The target was an RES domain-containing protein from Rhodococcus.

Target sequence: MLPHPPAVDGLSHHGIRDNEYAIVPTTDILWRVHRTTSSHALAWNELRTYGPLLRFDPHPLPRGDHPGHGVWCGATDVHGALAEAFQATRTIDRVQEAPYLTGLHPARELRLLDVGGFGAGRWPTRVGGTFALDSAAHGITRRWARTIAAAHPGLDGLLYRGRFSGGPCAALFPRRPTPSPCGRPRRTRSRIPACNAVSPRPRRRSATPSPEVRRG

Starting binder sequence: GLDEFLERLKSMSPEERNREFDKRQRKAKSLSEWPEVISRFGREAADPNEPFMLNLRDPEGPDKISLDQ

Backbone model:
Amino acid sequence: MLPHPPAVDGLSHHGIRDNEYAIVPTTDILWRVHRTTSSHALAWNELRTYGPLLRFDPHPLPRGDHPGHGVWCGATDVHGALAEAFQATRTIDRVQEAPYLTGLHPARELRLLDVGGFGAGRWPTRVGGTFALDSAAHGITRRWARTIAAAHPGLDGLLYRGRFSGGPCAALFPRRPTPSPCGRPRRTRSRIPACNAVSPRPRRRSATPSPEVRRG
Amino acid sequence: GLDEFLERLKSMSPEERNREFDKRQRKAKSLSEWPEVISRFGREAADPNEPFMLNLRDPEGPDKISLDQ
């Protein structure tokens, strides 16, 4: 059974030790099933601000639209992304909502809190939780996600064990931006980089991928 | 082999790549086999200015595939 999280201040005091982070370099790919035609379709890099809906959604209650509290979810491999998207229904639906398998590089190195037990750190046990985060009820896991995001506003997100794949999945939080109620210069009308932690990476003028595709 | 297949994907349109992926999906016997070519291809061939995106639709195949049969 997963206990409720401590208060934000208590969790902040525990901190995050170096071996409790998982680092996702810009050379890695994060994968997700991206649905393009639903009434709630998002851009590939857009954080979902409507919630909470999913296990580690950091959105406050009540359920609804919460600007500044979005989430981007994906997996570290294709198998994980497909499992998380389809295995609950035991069916790959190839048509509904026009799904795409999408692969993205992190725009910069990501520092994720490992709550899945992939590394040497034992953060959940150390702070009064457990590694049952992968099986706990969504109400409790969402409460943990909200508290973590509030306690560690510089954290890029969580690395957790996928419910269906058992492999590494990431929930990326927005860094706590300073909300600006005053108008910004017009440069904000560019494409929305809703998830600052992911990007297709800038075009390289002459580069081919460093690794050879053929490694036979 | 797989490496040759990945090289051919580089020269294909997105629609052609989707069709080639669908052919391999139909032959996969487990979830882990189904996405193998995309995992390897996406890591090495992704355009840095565009995300890698593969349409999961297959107009010549079933709309739904049961997992874990």
């Amino acid at each position: 059974m997963l206990p409720h999280p401590p208060a934000v201040d208590g969790l902040s005091h525990h901190g995050i030790r170096d071996n409790e982070y998982a680092i996702v370099p810009t050379t890695d790919i994060l994968w997700r099933v991206h649905r393009t035609t639903s009434s709630h379709a998002l851009a590939w890099n857009e954080l979902r601000t409507y919630g909470p809906l999913l296990r580690f959604d950091p959105h406050p209650l009540p359920r609804g639209d919460h600007p500044g509290h979005g989430v981007w979810c994906g997996a570290t491999d294709v198998h994980g992304a497909l499992a998380e998207a389809f295995q609950a229904t035991r069916t790959i639906d190839r048509v509904q909502e026009a799904p795409y398998l999408t692969g993205l590089h992190p725009a910069r190195e990501l520092r994720l809190l490992d709550v899945g037990g992939f590394g040497a750190g034992r953060w959940p046990t150390r702070v009064g939780g457990t590694f049952a985060l992968d099986s706990a009820a969504h109400g409790i896991t969402r409460r943990w996600a909200r508290t973590i995001a509030a306690a560690h506003p510089g954290l890029d997100g969580l690395l957790y064990r996928g419910r269906f794949s058992g492999g590494p999945c990431a929930a990326l939080f927005p860094r706590r931006p300073t909300p600006s109620p005053c108008g910004r210069p017009r440069r904000t009308r560019s494409r929305i980089p809703a998830c600052n932690a992911v990007s297709p990476r800038p075009r390289r003028r002459s580069a081919t991928p460093s690794p050879e595709v053929r490694r036979g | 082999g797989l490496d040759e297949f990945l090289e051919r994907l580089k020269s294909m349109s997105p629609e052609e790549r989707n069709r080639e992926f669908d052919k391999r999906q139909r032959k996969a016997k487990s979830l882990s086999e189904w996405p193998e070519v995309i995992s390897r291809f996406g890591r090495e061939a992704a355009d840095p200015n565009e995300p890698f995106m593969l349409n999961l639709r297959d107009p010549e195949g079933p709309d739904k595939i049961s997992l874990d049969q």

All structures and effects of mutations described here were predicted computationally, and none was measured by experiment.

## Trial 1: Arg57Ile

The binder mutation Arg57Ile was predicted to be unfavorable for binding. Arg57 lay in a loop and made a backbone hydrogen bond with the target's Arg94. The variant could not be placed reliably on the target, so the cause remained uncertain. A β-branched isoleucine may have suited the loop's conformation poorly.

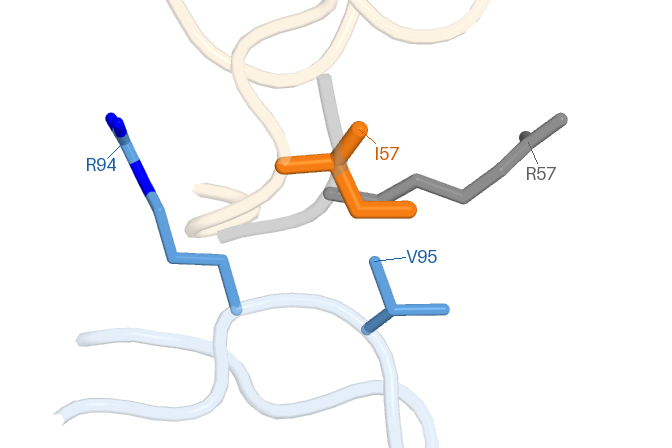
Arg57Ile near target Arg94 and Val95, with the old side chain in gray, the new one in orange and target residues in blue. Throughout, dashed lines are the polar contacts of just the one model drawn; the text counts only contacts that most of the models share.

## Trial 2: Leu56Gly

With Leu56Gly, the binder was predicted to underperform the starting design. This loop leucine had rested against the target's Phe86, Pro99 and Tyr100, while its backbone hydrogen-bonded to Arg94 and Pro99. No dependable pose emerged for the variant, but glycine probably removed useful nonpolar packing and loosened the loop.

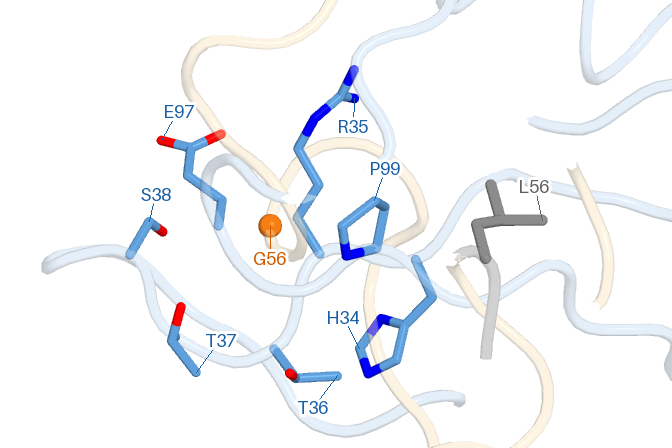
Leu56Gly laid onto the earlier design's pose, with target His34 to Ser38, Glu97 and Pro99.

## Trial 3: Leu67Asn

Following Leu67Asn, the modelled complex was less stable. Leu67, in the binder's C-terminal loop, had contacted the target's Phe86, Gln87, Arg90 and Ile92 and formed a backbone hydrogen bond with Arg90. The variant's placement was uncertain, although a polar amide would plausibly be a poor partner for Phe86 and Ile92.

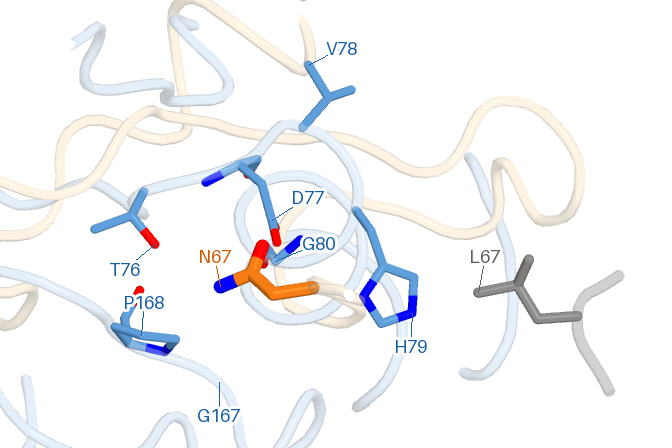
Leu67Asn laid onto the earlier design's pose, with target Thr76 to Gly80, Gly167 and Pro168.

## Trial 4: Phe52Tyr

For Phe52Tyr, binding was expected to hold. In the binder's first strand, tyrosine preserved the ring's contact with target Trp31 and the backbone hydrogen bond with Gly103, against which it now also packed. The pose shifted, and binder Asp58 no longer lay against target Arg94. The hydroxyl apparently offered no net benefit, and Phe52 was kept.

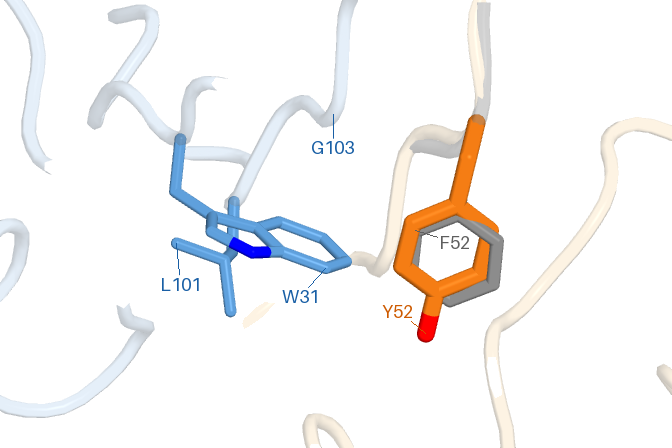
Phe52Tyr with target Trp31, Leu101 and Gly103.

## Trial 5: Leu56Val

When Leu56Val was introduced, predicted binding went down, and the variant's position on the target was again unresolved. Valine is nonpolar but shorter than leucine and branched nearer the backbone, so it may have failed to reach across target Phe86, Pro99 and Tyr100. Together with the glycine result, this suggested that the site depended on a close fit.

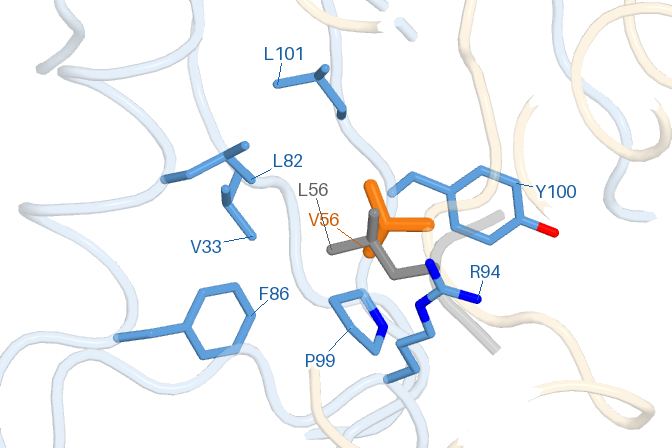
Leu56Val with target residues including Phe86, Arg94, Pro99 and Tyr100.

## Trial 6: Ile65Ala

The Ile65Ala variant was predicted to bind more weakly than the starting design, which remained the best so far. In the binder's second strand, Ile65 had paired its backbone with target Ile92 and laid its side chain against Arg94. The variant gave no trustworthy pose. Alanine may have cost both that side-chain contact and the preference for strand conformation that β-branching provides.

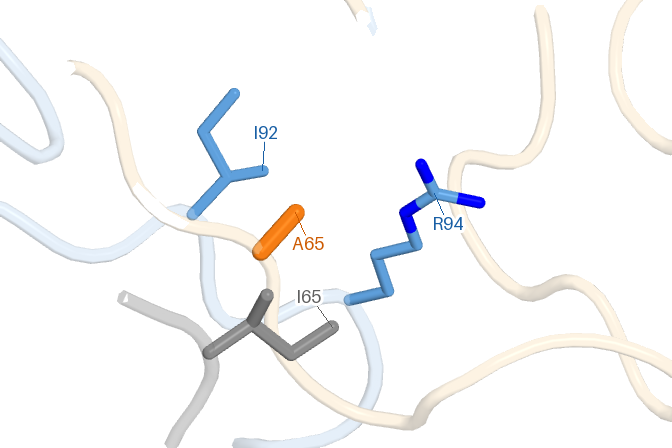
Ile65Ala with target Ile92 and Arg94.

## Trial 7: Asp22Leu

Asp22Leu was predicted to be strongly favorable for binding. Asp22, in the binder's second helix, had made no persistent contact with the target, and leucine only grazed Arg94. However, the pose shifted: binder Gln25 gained a hydrogen bond to target Arg94, and binder Leu54 settled against target Leu101. The benefit therefore seemed largely indirect, perhaps reflecting better seating of the helix once a charged side chain became nonpolar. This variant became the best design so far.

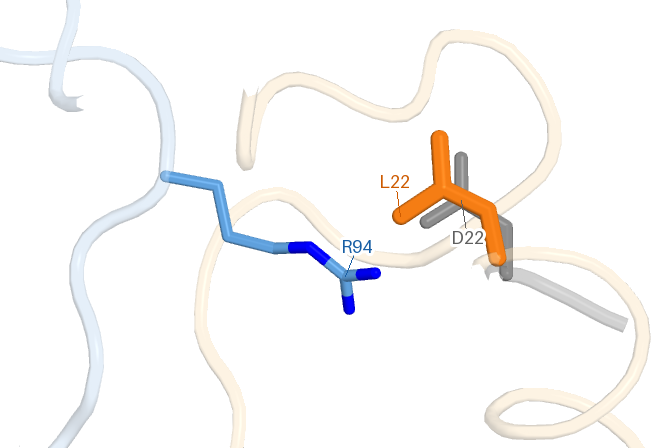
Asp22Leu near target Arg94, with the old binder laid onto the new pose.

## Trial 8: Ile65Thr

With Ile65Thr, the binder was predicted to perform like the best design so far. Threonine retained the backbone pairing with target Ile92 but exchanged packing against that residue for a hydrogen bond to Arg94. Elsewhere, binder Asp58 lost its salt bridge and packing with Arg94, and binder Pro35 lost contact with target His79. Unlike alanine, threonine is β-branched, which may explain why it was tolerated, although the two were tested in different backgrounds. Ile65 was retained.

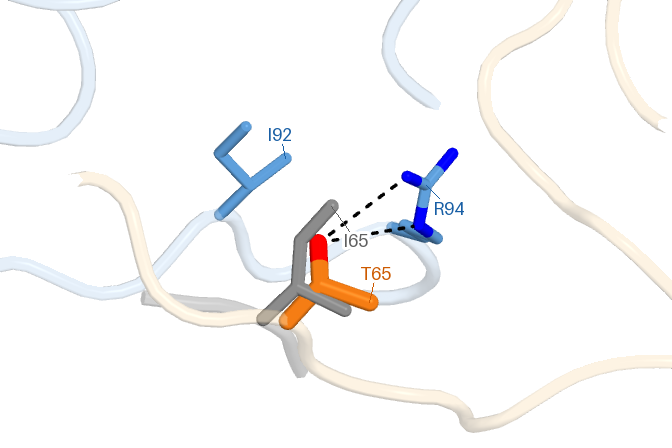
Ile65Thr with target Ile92 and Arg94.

## Trial 9: Asp68Ile

Following Asp68Ile, the modelled complex was about equally stable. Asp68, near the binder's C-terminus, had formed a salt bridge with target Arg90, whereas isoleucine made no lasting contact. The ion pair appeared to contribute little, as is common for salt bridges exposed to water. The mutation was not adopted.

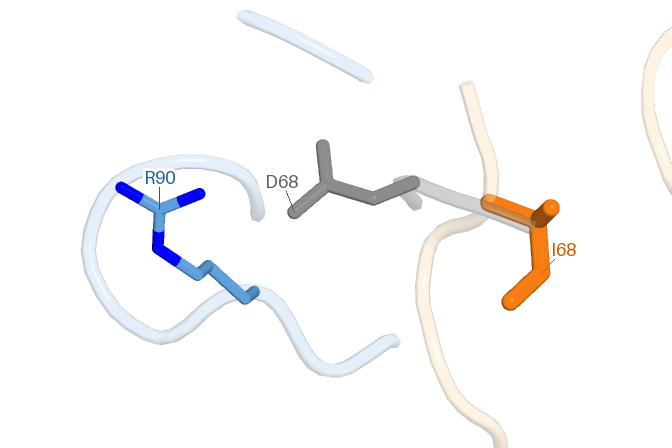
Asp68Ile with target Arg90.

## Trial 10: Met53Leu

For Met53Leu, binding was expected to rise. In the first strand, methionine had lain against target Tyr100, whereas leucine contacted Thr102 and Pro202. Binder Ser39 also gained a hydrogen bond to the backbone of target Val78. The more compact, less flexible side chain may have fitted this face of the strand better. The mutation was carried forward alongside Asp22Leu.

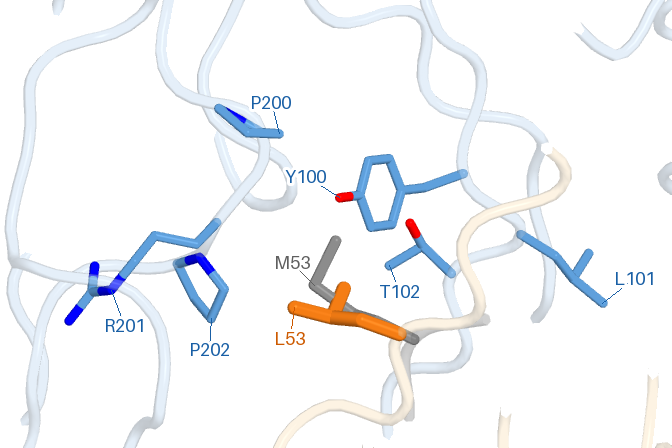
Met53Leu with target residues including Tyr100, Thr102 and Pro202, with the old binder laid onto the new pose.

## Trial 11: Pro14Ser

When Pro14Ser was introduced, predicted binding was essentially unchanged. Neither residue at this position in the second helix engaged the target consistently, so the substitution had little direct means of affecting the interface. Pro14 stayed in place.

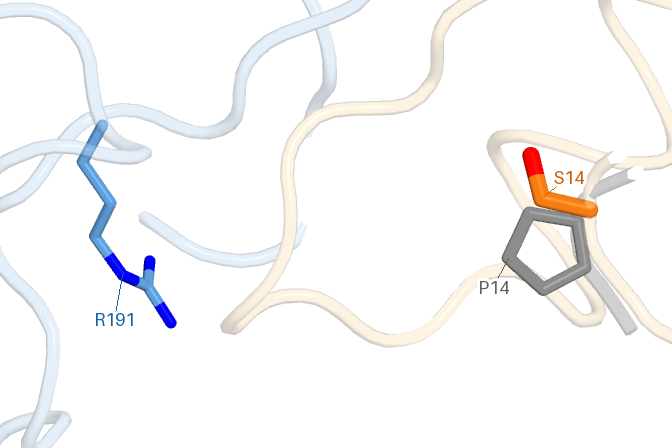
Pro14Ser with target Arg191.

## Trial 12: Leu67Phe

The Leu67Phe variant was predicted to bind about as well as the best design so far. Phenylalanine kept the contacts with target Ala83, Arg90 and Ile92 and the backbone hydrogen bond with Arg90, and it reached His79, Leu82 and Gln87 while giving up Phe86. Binder Ile65 gained contact with target Ile92, but binder Trp34 lost target Leu82. Given the asparagine result, nonpolar character seemed more important here than exact shape. Leu67 was kept.

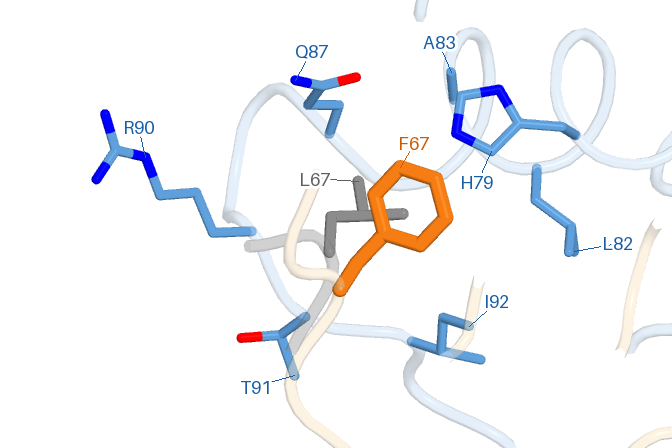
Leu67Phe with target residues including His79, Leu82, Ala83, Arg90 and Ile92.

## Trial 13: Leu31His

Leu31His was predicted to be neutral for binding. Leu31, in the binder's third helix, had leaned against target His79, which histidine only brushed. Binder Ile65 gained packing with target Ile92, while binder Leu56 lost packing with target Arg94. The His79 contact was probably of minor importance, and the mutation was not retained.

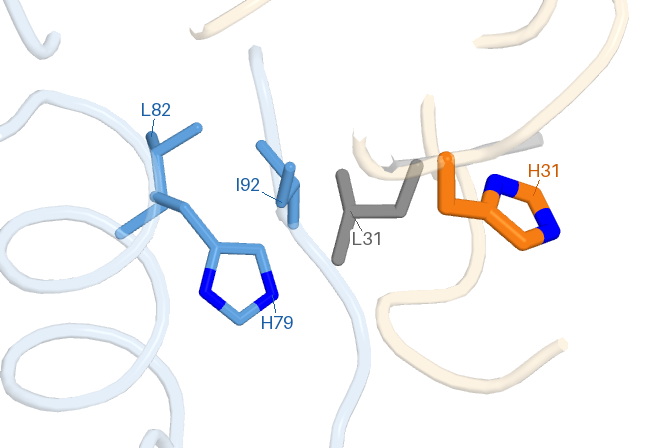
Leu31His with target His79, Leu82 and Ile92.

## Trial 14: Leu56Trp

With Leu56Trp, the binder was predicted to fall far short of the best design so far. Tryptophan preserved leucine's backbone hydrogen bonds and its contacts with target Arg94, Pro99, Tyr100 and Leu101, and extended to Leu82 and Ile92. However, binder Trp34 lost contact with target Leu82, and binder Ser39 lost its hydrogen bond to target Val78. The bulky indole may have crowded the third helix away from the target. With glycine and valine also unfavorable, the site appeared suited to leucine's size and shape.

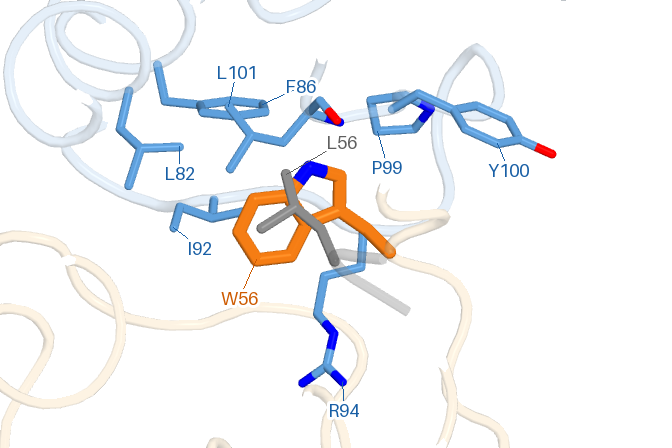
Leu56Trp with target residues including Leu82, Ile92, Arg94, Pro99 and Leu101.

## Trial 15: Leu54Ser

Following Leu54Ser, the modelled complex was much less stable. Serine maintained the first strand's backbone hydrogen bond with target Leu101 but not the side-chain packing against it. The pose shifted, breaking the contacts of binder Pro35, Ser39 and Leu67 with target Leu82, Val78 and Phe86, respectively. Strand pairing alone thus seemed insufficient, and the leucine probably helped to hold the surrounding interface in position.

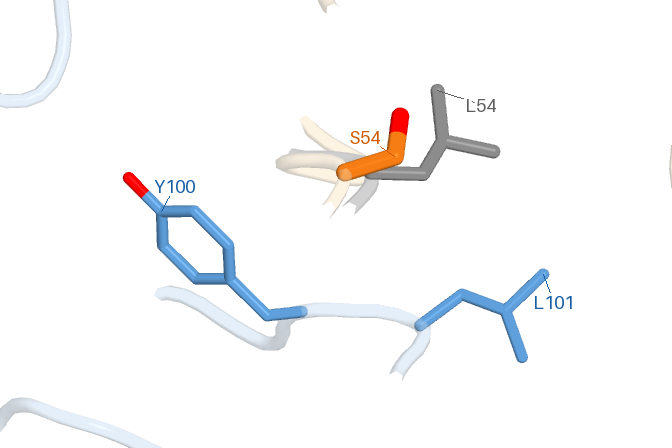
Leu54Ser with target Tyr100 and Leu101.

## Trial 16: Trp34Tyr

For Trp34Tyr, binding was expected to fall. From the third helix, tryptophan had reached target Leu82 and Ile92, whereas tyrosine made no sustained contact. Binder Pro35 also lost Leu82, although binder Leu67 gained contact with target Gln87. The smaller, hydroxyl-bearing ring probably covered this nonpolar patch less well, and Trp34 was retained.

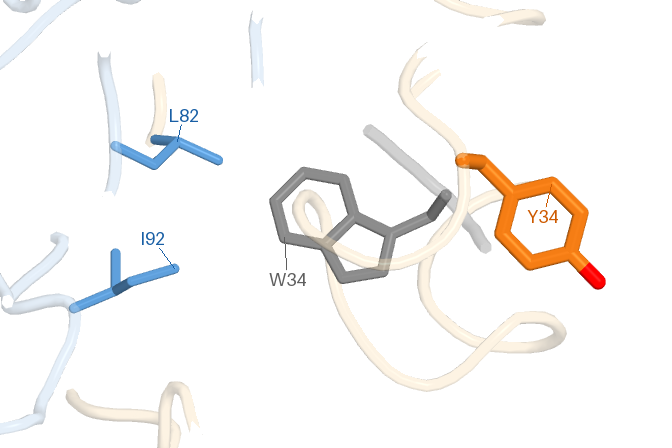
Trp34Tyr with target Leu82 and Ile92.

## Trial 17: Pro35Ile

When Pro35Ile was introduced, predicted binding went up. In the third helix, isoleucine met the same target residues as proline: Val78, His79 and Leu82. Binder Leu31 gained contact with target Ile92, and binder Leu53 with target Trp44. Meanwhile, binder Trp34 lost Leu82, and binder Ile38 and Ser39 lost their interactions with Val78. These exchanges did not clearly explain the gain, though the larger nonpolar side chain may have covered the target helix more fully. The mutation was carried forward.

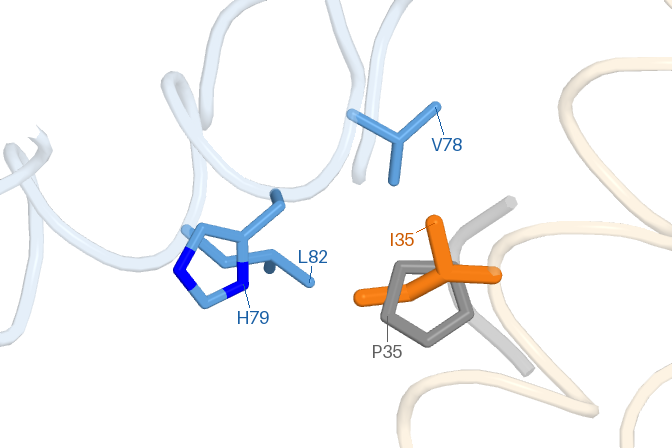
Pro35Ile with target Val78, His79 and Leu82.

## The resulting design and the target's preferences

The best design overall combined Asp22Leu, Met53Leu and Pro35Ile. It had a confidently modelled interface and was predicted to bind far better than the starting design.

Final binder sequence: GLDEFLERLKSMSPEERNREFLKRQRKAKSLSEWIEVISRFGREAADPNEPFLLNLRDPEGPDKISLDQ

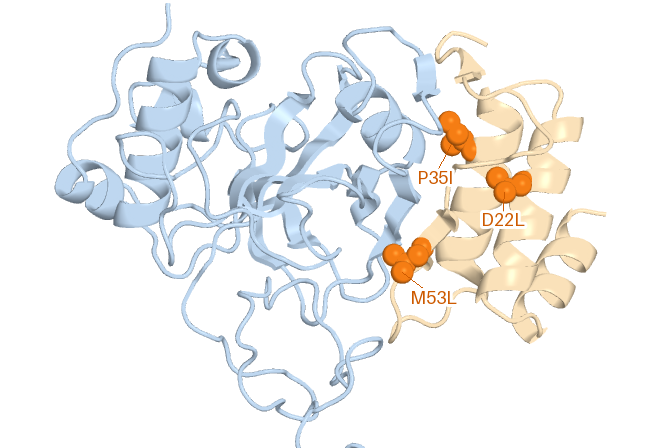
The final complex, with the target in pale blue, the binder in pale orange and the side chains that differ from the start as orange spheres.

The predictions favored a binder that paired its backbone with two stretches of the target: binder residues 52, 54 and 56 with Gly103, Leu101 and Pro99, and residues 63, 65 and 67 with Arg94, Ile92 and Arg90. Target Arg94 was also a hub for polar contacts, including those from binder Gln25 and Asp58.

Around this framework, the models preferred well-fitted nonpolar side chains. These were leucine at binder position 54 against target Leu101, leucine at 56 beside Pro99 and Tyr100, leucine at 53 against Trp44 and Thr102, and isoleucine at 35 over Val78, His79 and Leu82. Leucine also surpassed aspartate at 22, apparently indirectly, and tryptophan surpassed tyrosine at 34, although its target contacts did not persist in the final design. Position 52 accepted phenylalanine or tyrosine, 65 either of the β-branched residues tested, and 67 leucine or phenylalanine. The substitutions at 14, 31 and 68 mattered little.

The predictions argued against small polar residues at 54 and 67, alanine at 65, isoleucine at 57, and either shrinking or greatly enlarging the side chain at 56, where touching more of the target did not compensate for an apparently poorer fit.